Substitutions in a nanobody directed against a PAS domain-containing protein

Target, a PAS domain-containing protein from Alphaproteobacteria (possibly a single domain of it): MDAAALDTLPFGVIGLDAAGLVDVYSAVEARYAGLKPETVMGRHFFTAVAPCMNNALVAGRFDGEPELDVVIDYVLTFRMRPTRVAVRLIQNPDVPRRYILIQR

Starting nanobody (VHH): EVQLVESGGGLVQPGGSLRLSCAASGIILLLYSMSWVRQAPGKGLEWIGRIELFEPTKYNPSLKSLVTISRDNSKNTLYLQMNSLRAEDTATYYCARHSLGGIRFLYWGQGTTVTVSS

The two are predicted to dock like this:
């Protein structure tokens, strides 16, 4: 699925490789987070891009659950504005990419 | 090109169980709300249920106890598990992708036919 197709989705899409590096970052998420995709691609998500999500609620779920597909209520603090969102967390041991979907 | 291909239909005895599959290509299923619908011979379309992105799976209340919708993200495949099948469950079963607004269907599979008969 190419970047143009991802950018038609009305929610943010973040894909991470097995090492936790960003390999998918949709334009919708870039706009809401206030980041340029080129500054995010290839960086480690939970330590370099979004350390505010490096906690038990998000990063910890990926660490503890090899097969994960859940939706959580979450408060984003990007851009100094707390925003209530739904976050969908997806990983599977047979697929190397993890997904974080954010509905604002 | 988006393609949805249903399979797993066939002849089954009353009281039996059946699992239908919907294999997708050209899209990543985990990024979309998807529905199962069916059409009995000579009848209109009946919505069975919808797997959601940010909410729990929703079911037609009249079918809720008999069906389960699931998805295997590694195989890009949607499933419909049906139990305690009855003659009235004889139909062609389709998987469908909703529009991004969720109101209408944009893509449909070809359907797989289930016949419940002794």
């Amino acid at each position: 699925m190419d970047a143009a197709a991802l950018d038609t989705l009305p929610f943010g899409v973040i894909g991470l490789d097995a090492a936790g590096l960003v390999d998918v970052y949709s334009a919708v998420e870039a706009r809401y987070a206030g980041l340029k995709p080129e500054t995010v691609m290839g960086r480690h998500f939970f330590t370099a891009v979004a350390p505010c999500m490096n906690n038990a609620l998000v990063a910890g779920r990926f660490d503890g659950e090899p097969e994960l597909d859940v939706v959580i209520d979450y408060v984003l603090t990007f851009r100094m504005r707390p925003t209530r969102v739904a976050v969908r967390l997806i990983q599977n041991p047979d697929v190397p990419r993890r997904y974080i979907l954010i509905q604002r | 090109e988006v393609q949805l291909v249903e399979s797993g239909g066939g002849l089954v005895q009353p009281g039996g169980s059946l699992r239908l599959s919907c294999a997708a290509s050209g899209i990543i299923l985990l990024l979309y709300s998807m529905s199962w619908v069916r059409q009995a011979p000579g009848k209109g379309l009946e919505w069975i249920g919808r797997i959601e992105l940010f909410e729990p799976t929703k079911y037609n209340p009249s079918l809720k106890s008999l069906v389960t919708i699931s998805r295997d993200n590694s195989k890009n495949t949607l499933y419909l598990q049906m139990n305690s099948l009855r003659a009235e469950d004889t139909a062609t079963y389709y998987c469908a992708r909703h529009s991004l607004g969720g109101i209408r269907f944009l893509y449909w599979g070809q359907g797989t036919t289930v016949t419940v008969s002794s």

The site was largely hydrophobic. In the binder's CDR1, Ile28, Leu31 and Tyr32 gathered around the target's N-terminal segment, and Leu30 lay against target Ile90 and Tyr99. In CDR2, Leu53 and Phe54 covered target Phe11, with Phe54 extending onto the neighbouring strands. Framework Arg71 and Asn73 made a salt bridge and a hydrogen bond, respectively, to target Asp69, although Arg71 also sat near the like charge of target Arg88.

Numbering is sequential along each chain and follows no antibody scheme. Each variant was built on, and compared with, the best design so far, termed the template. All structures and effects on binding came from computation rather than measurement.

1. F54A removed the CDR2 ring that lay against target Phe11, Ala86, Leu101 and Gln103. The variant was predicted to bind more weakly. It could not be placed reliably on the target, but a methyl group probably left much of this patch uncovered.

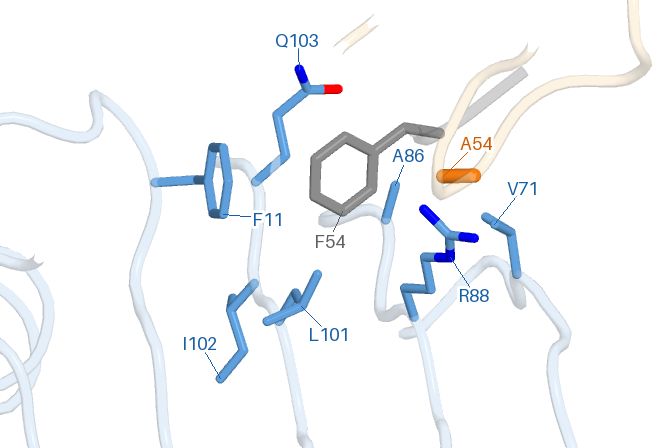
F54A laid onto the template's pose, with the old side chain gray, the new one orange and target residues, including Phe11, Ala86 and Leu101, blue. Dashes in these pictures mark polar contacts in a single prediction; the text goes by what most predictions agree on, which may be fewer bonds.

2. F54L/L100G exchanged the same ring for leucine and removed a CDR3 side chain that only grazed target Thr8. Predicted binding weakened, and no dependable model of the complex emerged. Leucine may have lacked the broad, flat face of phenylalanine, or glycine may have loosened CDR3.

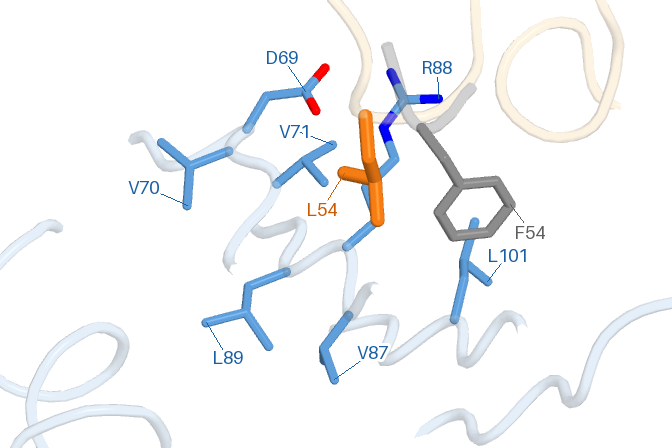
F54L on the template's pose, near target Val71, Arg88 and Leu101.

3. Y32W/L53E enlarged the CDR1 ring resting on target Met1 and Leu9 and put an acid in place of the leucine on target Phe11. The pair was predicted to bind more weakly. Its contacts were uncertain; either the bulky indole or a carboxylate beside a nonpolar ring could have been responsible.

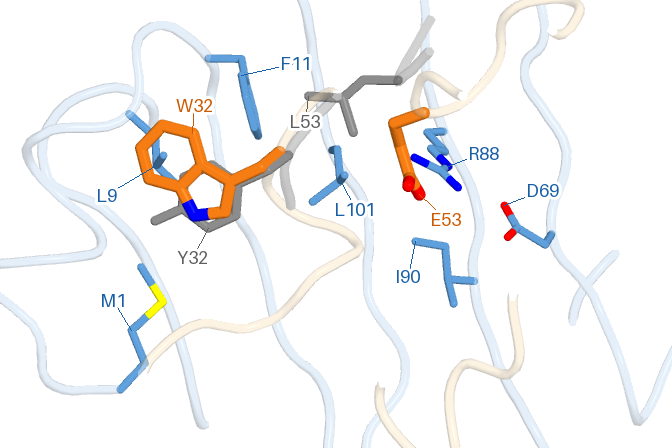
Y32W/L53E on the template's pose, with target Met1, Leu9 and Phe11.

4. F54V placed a short, branched side chain where the ring had spanned target Phe11, Ala86, Leu101 and Gln103. Weaker binding was predicted, without a clear binding orientation. Hydrophobic character alone seemed insufficient at this position.

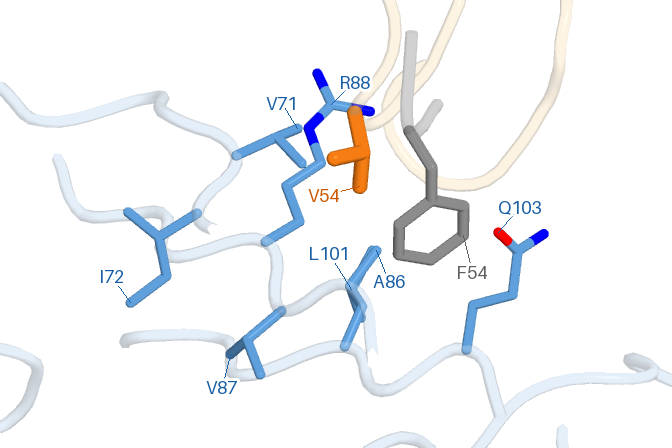
F54V on the template's pose, beside target Ala86, Leu101 and Gln103.

5. E52R/L53N altered neighbours in CDR2: Glu52, in marginal contact with target Arg88, and Leu53, on target Phe11. This variant was expected to bind more weakly, and its placement was unresolved. The new arginine may have repelled Arg88, while asparagine would be a poor nonpolar partner for Phe11.

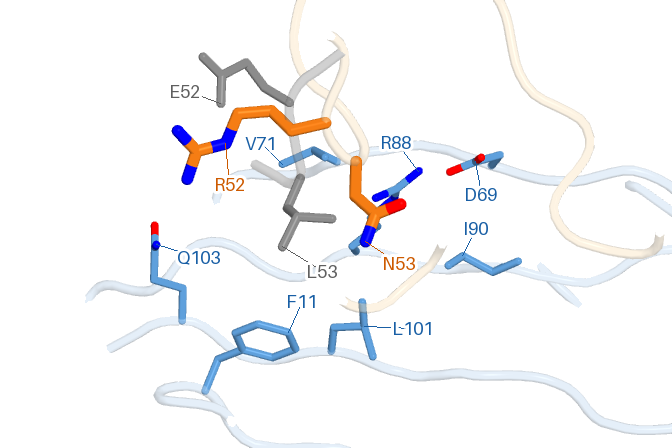
E52R/L53N on the template's pose, with target Phe11, Asp69 and Arg88.

6. L30I shifted the branch point of the CDR1 side chain touching target Ile90 and Tyr99. Predicted binding was essentially unchanged, and the template was kept. Isoleucine met the same two residues, suggesting that either isomer supplied a similar nonpolar surface.

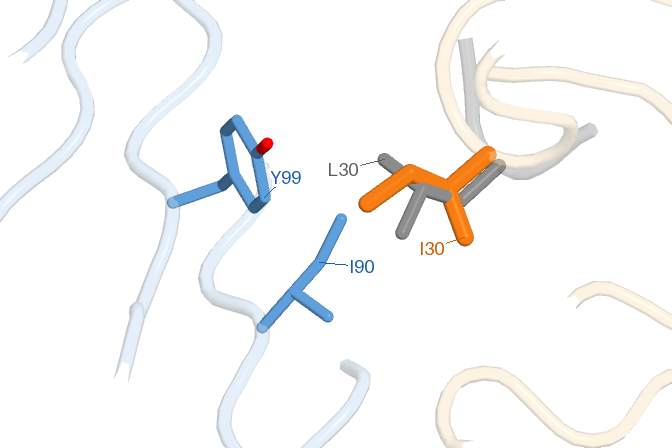
L30I beside target Ile90 and Tyr99.

7. L53V/I103D shortened the CDR2 residue on target Phe11 and introduced an acid at a CDR3 position with no persistent target contact. The variant was predicted to bind far more tightly and became the template. Val53 kept the Phe11 contact and added a backbone hydrogen bond to target Arg88. Binder Phe54 now also reached target Ile102, and binder Leu100 settled against target Thr8. The smaller valine may have let CDR2 sit closer. Asp103 made no lasting contact but could have acted through loop shape or overall charge, so neither substitution could be credited alone.

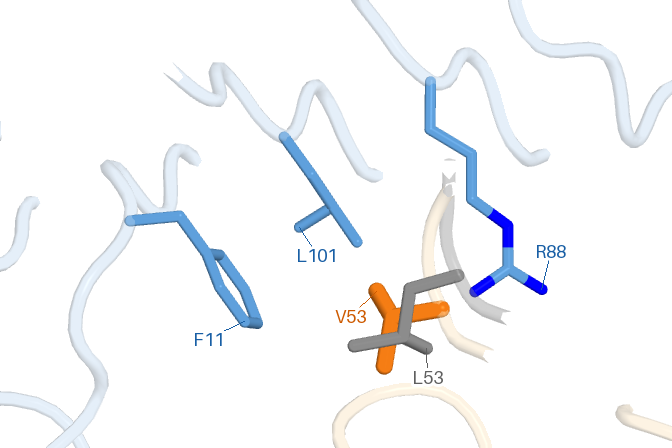
L53V with target Phe11, Arg88 and Leu101.

8. Y32F removed the hydroxyl from the ring lying on target Met1 and Leu9. Relative to the new template, it was predicted to bind more weakly. Phe32 kept both contacts, but a backbone hydrogen bond from binder Leu30 to target Arg88 was lost, as was the contact of binder Phe54 with target Ile102. The hydroxyl may have helped position the loops indirectly.

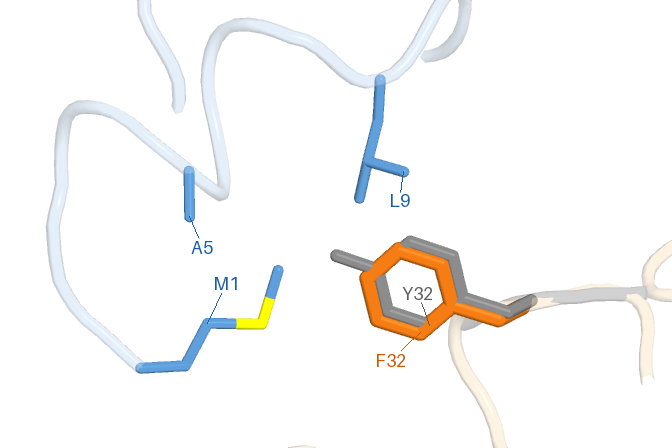
Y32F beside target Met1, Ala5 and Leu9.

9. Y32A/L100V trimmed the tyrosine on target Met1 and Leu9 and the leucine on target Thr8. Predicted binding fell sharply. Ala32 had no stable partner, and Val100 touched target Pro10 instead. Binder Leu30 lost its hydrogen bond to target Arg88, and binder Leu31 its contact with Met1. Removing the ring plausibly unsettled CDR1, although the valine may have contributed.

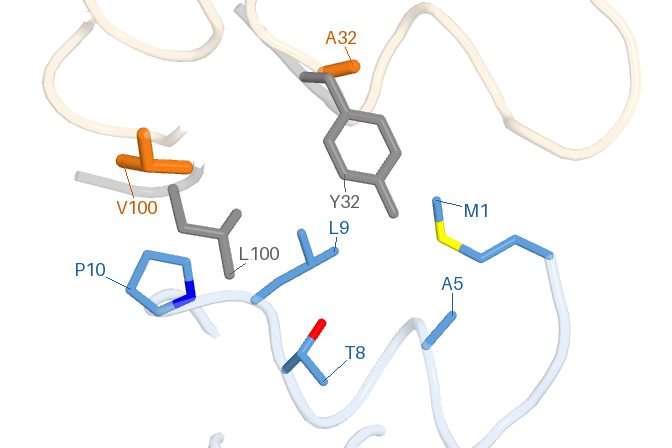
Y32A/L100V with target Met1, Thr8, Leu9 and Pro10.

10. F54S put a small polar residue in place of the ring, which in this template contacted target Phe11, Ala86, Arg88, Leu101, Ile102 and Gln103. The variant was predicted to bind far more weakly and gave no trustworthy complex. Serine presumably supplied neither the volume nor the nonpolar surface needed.

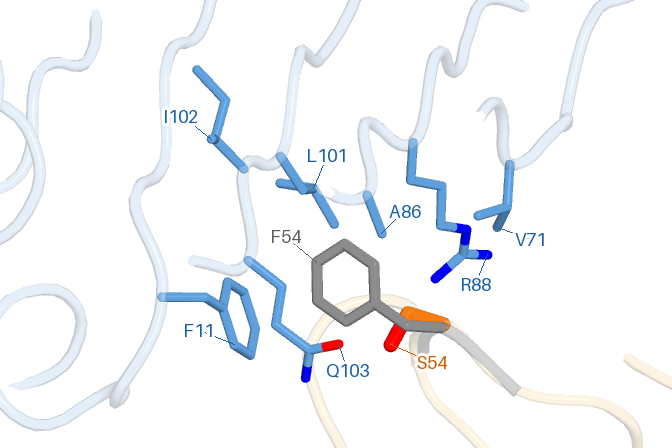
F54S on the template's pose, among target Phe11, Ala86, Arg88 and Leu101.

11. L31F enlarged the CDR1 leucine set among target Met1, Leu9 and Leu101. Much weaker binding was predicted. The new contacts could not be assigned, but a rigid ring probably crowded a space suited to leucine.

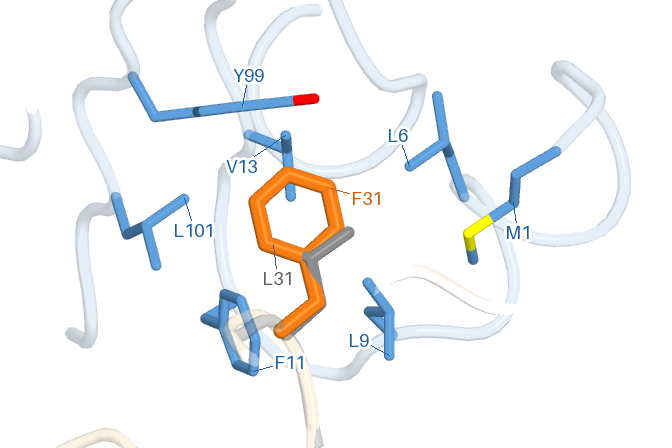
L31F on the template's pose, among target Met1, Leu9, Phe11 and Leu101.

12. V53Y/L100Q replaced the valine that touched target Phe11 and hydrogen-bonded through its backbone to target Arg88, together with the leucine on target Thr8. The pair was expected to bind far more weakly, with its arrangement uncertain. Tyrosine may have been too large for close seating of CDR2, though the effect of the polar glutamine was not separated.

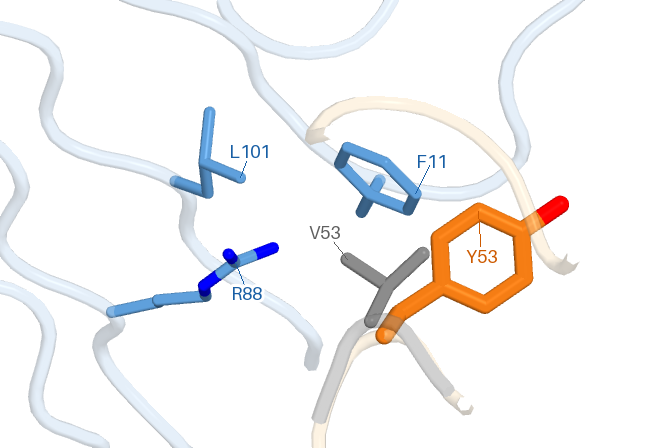
V53Y with target Phe11, Arg88 and Leu101.

13. L30D/Y32W changed two CDR1 residues: Leu30, which met target Ile90 and Tyr99 and bonded to target Arg88, and Tyr32, on target Met1 and Leu9. The prediction was for far weaker binding, and no convincing complex was obtained. Burying a short acid against a nonpolar surface is generally costly, and tryptophan may again have fitted poorly.

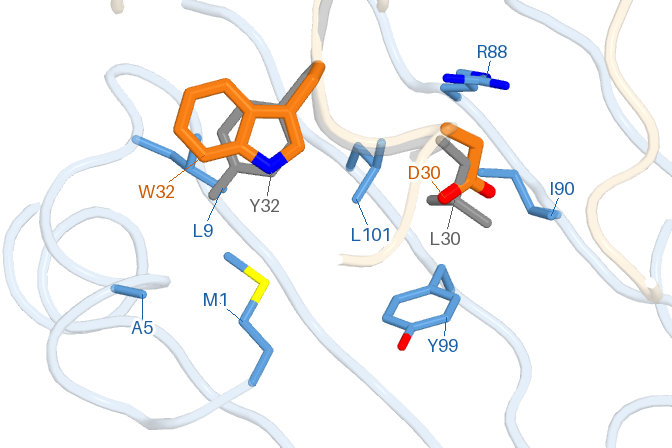
L30D/Y32W on the template's pose, with target Met1, Leu9, Ile90 and Tyr99.

14. F54Q substituted a flexible amide for the ring bridging target Phe11 and the strands around Ala86 and Leu101. It was predicted to bind far more weakly, and its position remained doubtful. Greater length than serine apparently could not make up for the missing aromatic face.

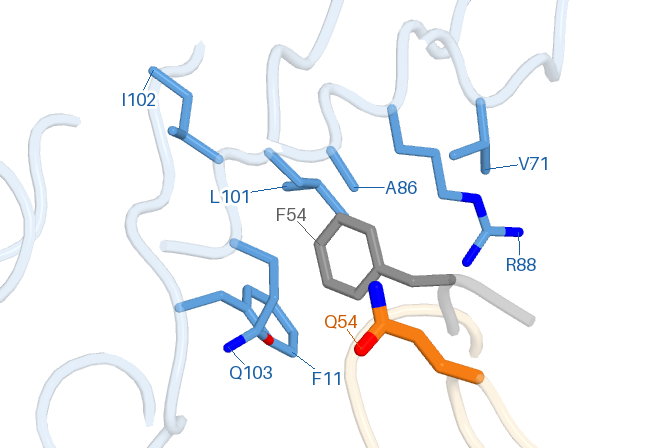
F54Q among target Phe11, Ala86, Leu101 and Gln103.

15. L30F introduced a ring where leucine lay on target Ile90 and Tyr99 and made a backbone hydrogen bond to target Arg88. This variant was predicted to bind more tightly and was carried forward as the template. Phe30 had the same partners, so no new contact explained the gain. The ring may simply have covered Ile90 and Tyr99 more fully.

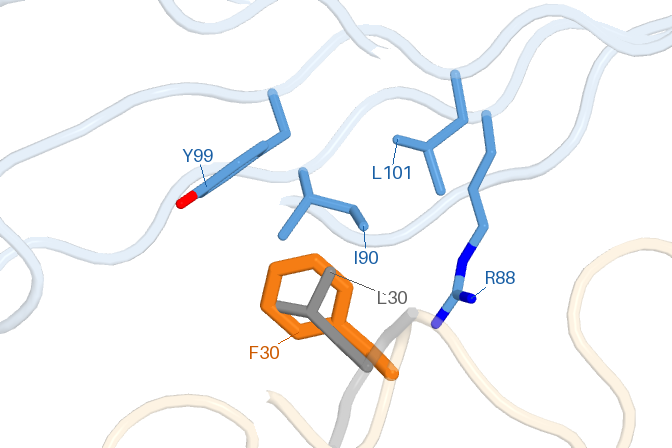
L30F with target Arg88, Ile90, Tyr99 and Leu101.

16. L100F enlarged the CDR3 residue resting on target Thr8. Binding was predicted to weaken. Phe100 left Thr8 for target Leu9, Pro10 and Phe11, but the wider reach brought no benefit. The contacts alone did not explain the loss; the ring may have intruded on surface already used by CDR1 and CDR2.

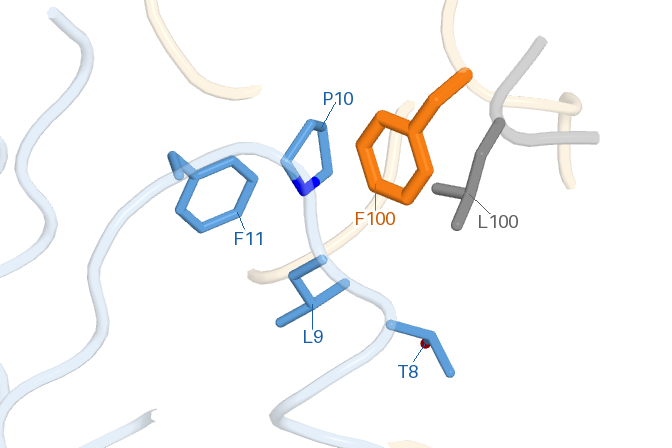
L100F beside target Thr8, Leu9, Pro10 and Phe11.

17. I27V/F30I shortened a CDR1 residue that brushed target Met1 and replaced the ring on target Ile90 and Tyr99. The variant was predicted to bind far more weakly. Val27 had no regular contact, Ile30 kept both partners and the backbone bond to target Arg88, and framework Asn73 lost its hydrogen bond to target Asp69. Since isoleucine had earlier matched leucine at position 30, giving up the ring probably explained some of the decline, but Val27 may have added to it.

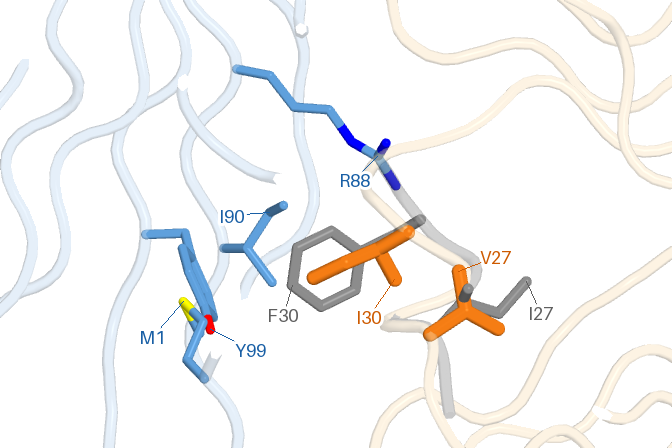
I27V/F30I with target Met1, Arg88, Ile90 and Tyr99.

18. Y32K exchanged the ring on target Met1 and Leu9 for a flexible, positively charged chain. A large loss of binding was predicted, and the nanobody could not be positioned with confidence. Lysine was probably a poor match for these two nonpolar side chains.

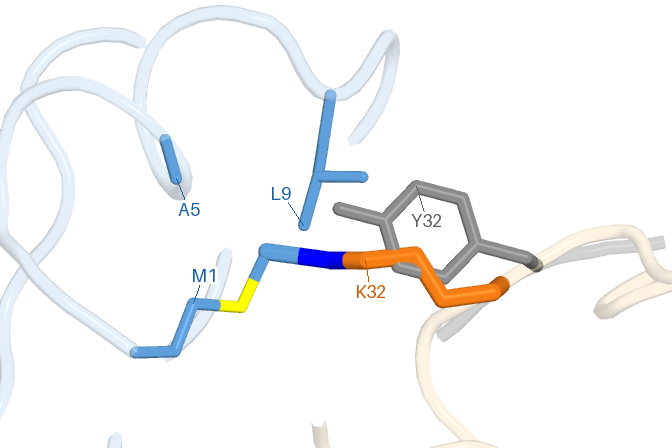
Y32K on the template's pose, beside target Met1, Ala5 and Leu9.

19. F30E placed an acid at the position covering target Ile90 and Tyr99. The variant was predicted to bind more weakly. Glu30 retained the backbone bond to target Arg88 and still touched Ile90, but no longer Tyr99. Its methylene groups may have preserved part of the packing that the ring had provided.

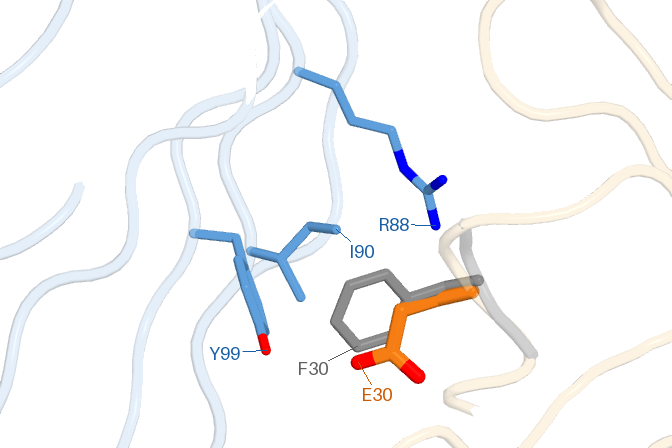
F30E with target Arg88, Ile90 and Tyr99.

The best design overall was variant 15, which carried L30F/L53V/I103D. It was predicted to bind far more tightly than the starting nanobody, and its interface was modelled with moderate confidence.

Final nanobody: EVQLVESGGGLVQPGGSLRLSCAASGIILFLYSMSWVRQAPGKGLEWIGRIEVFEPTKYNPSLKSLVTISRDNSKNTLYLQMNSLRAEDTATYYCARHSLGGDRFLYWGQGTTVTVSS

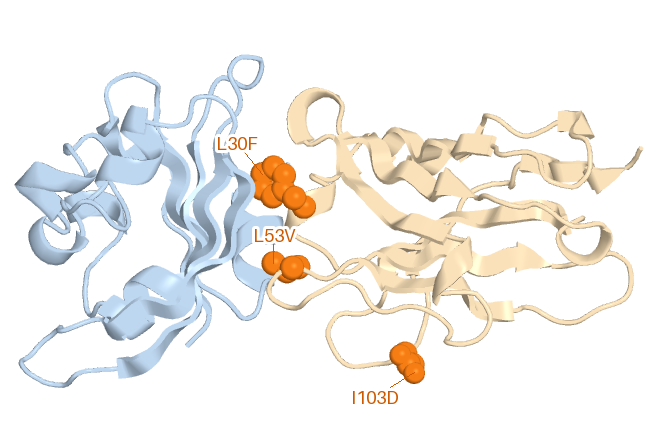
The whole final complex, with the target pale blue, the binder pale orange and the side chains that differ from the start as orange spheres.

Overall, the predictions favored closely fitted hydrophobic side chains in CDR1 and CDR2. Binder position 54 called for phenylalanine across target Phe11 and the adjacent strands, and every variant that replaced it fared worse. Position 30 did best with phenylalanine against target Ile90 and Tyr99. Leucine at 31 and tyrosine at 32, hydroxyl included, were preferred against target Met1 and Leu9. Compact valine at 53 was favored in combination with Asp103, and leucine remained the choice at 100, beside target Thr8. Polar support came from backbone hydrogen bonds of binder residues 30 and 53 to target Arg88, and from framework Arg71 and Asn73 at target Asp69.

The predictions disfavored small or polar residues at 54, charges at 30 or 32, and phenylalanine at 31 or 100. Bulky or polar residues at 53 and tryptophan at 32 also appeared unfavorable, although they were examined only alongside other substitutions.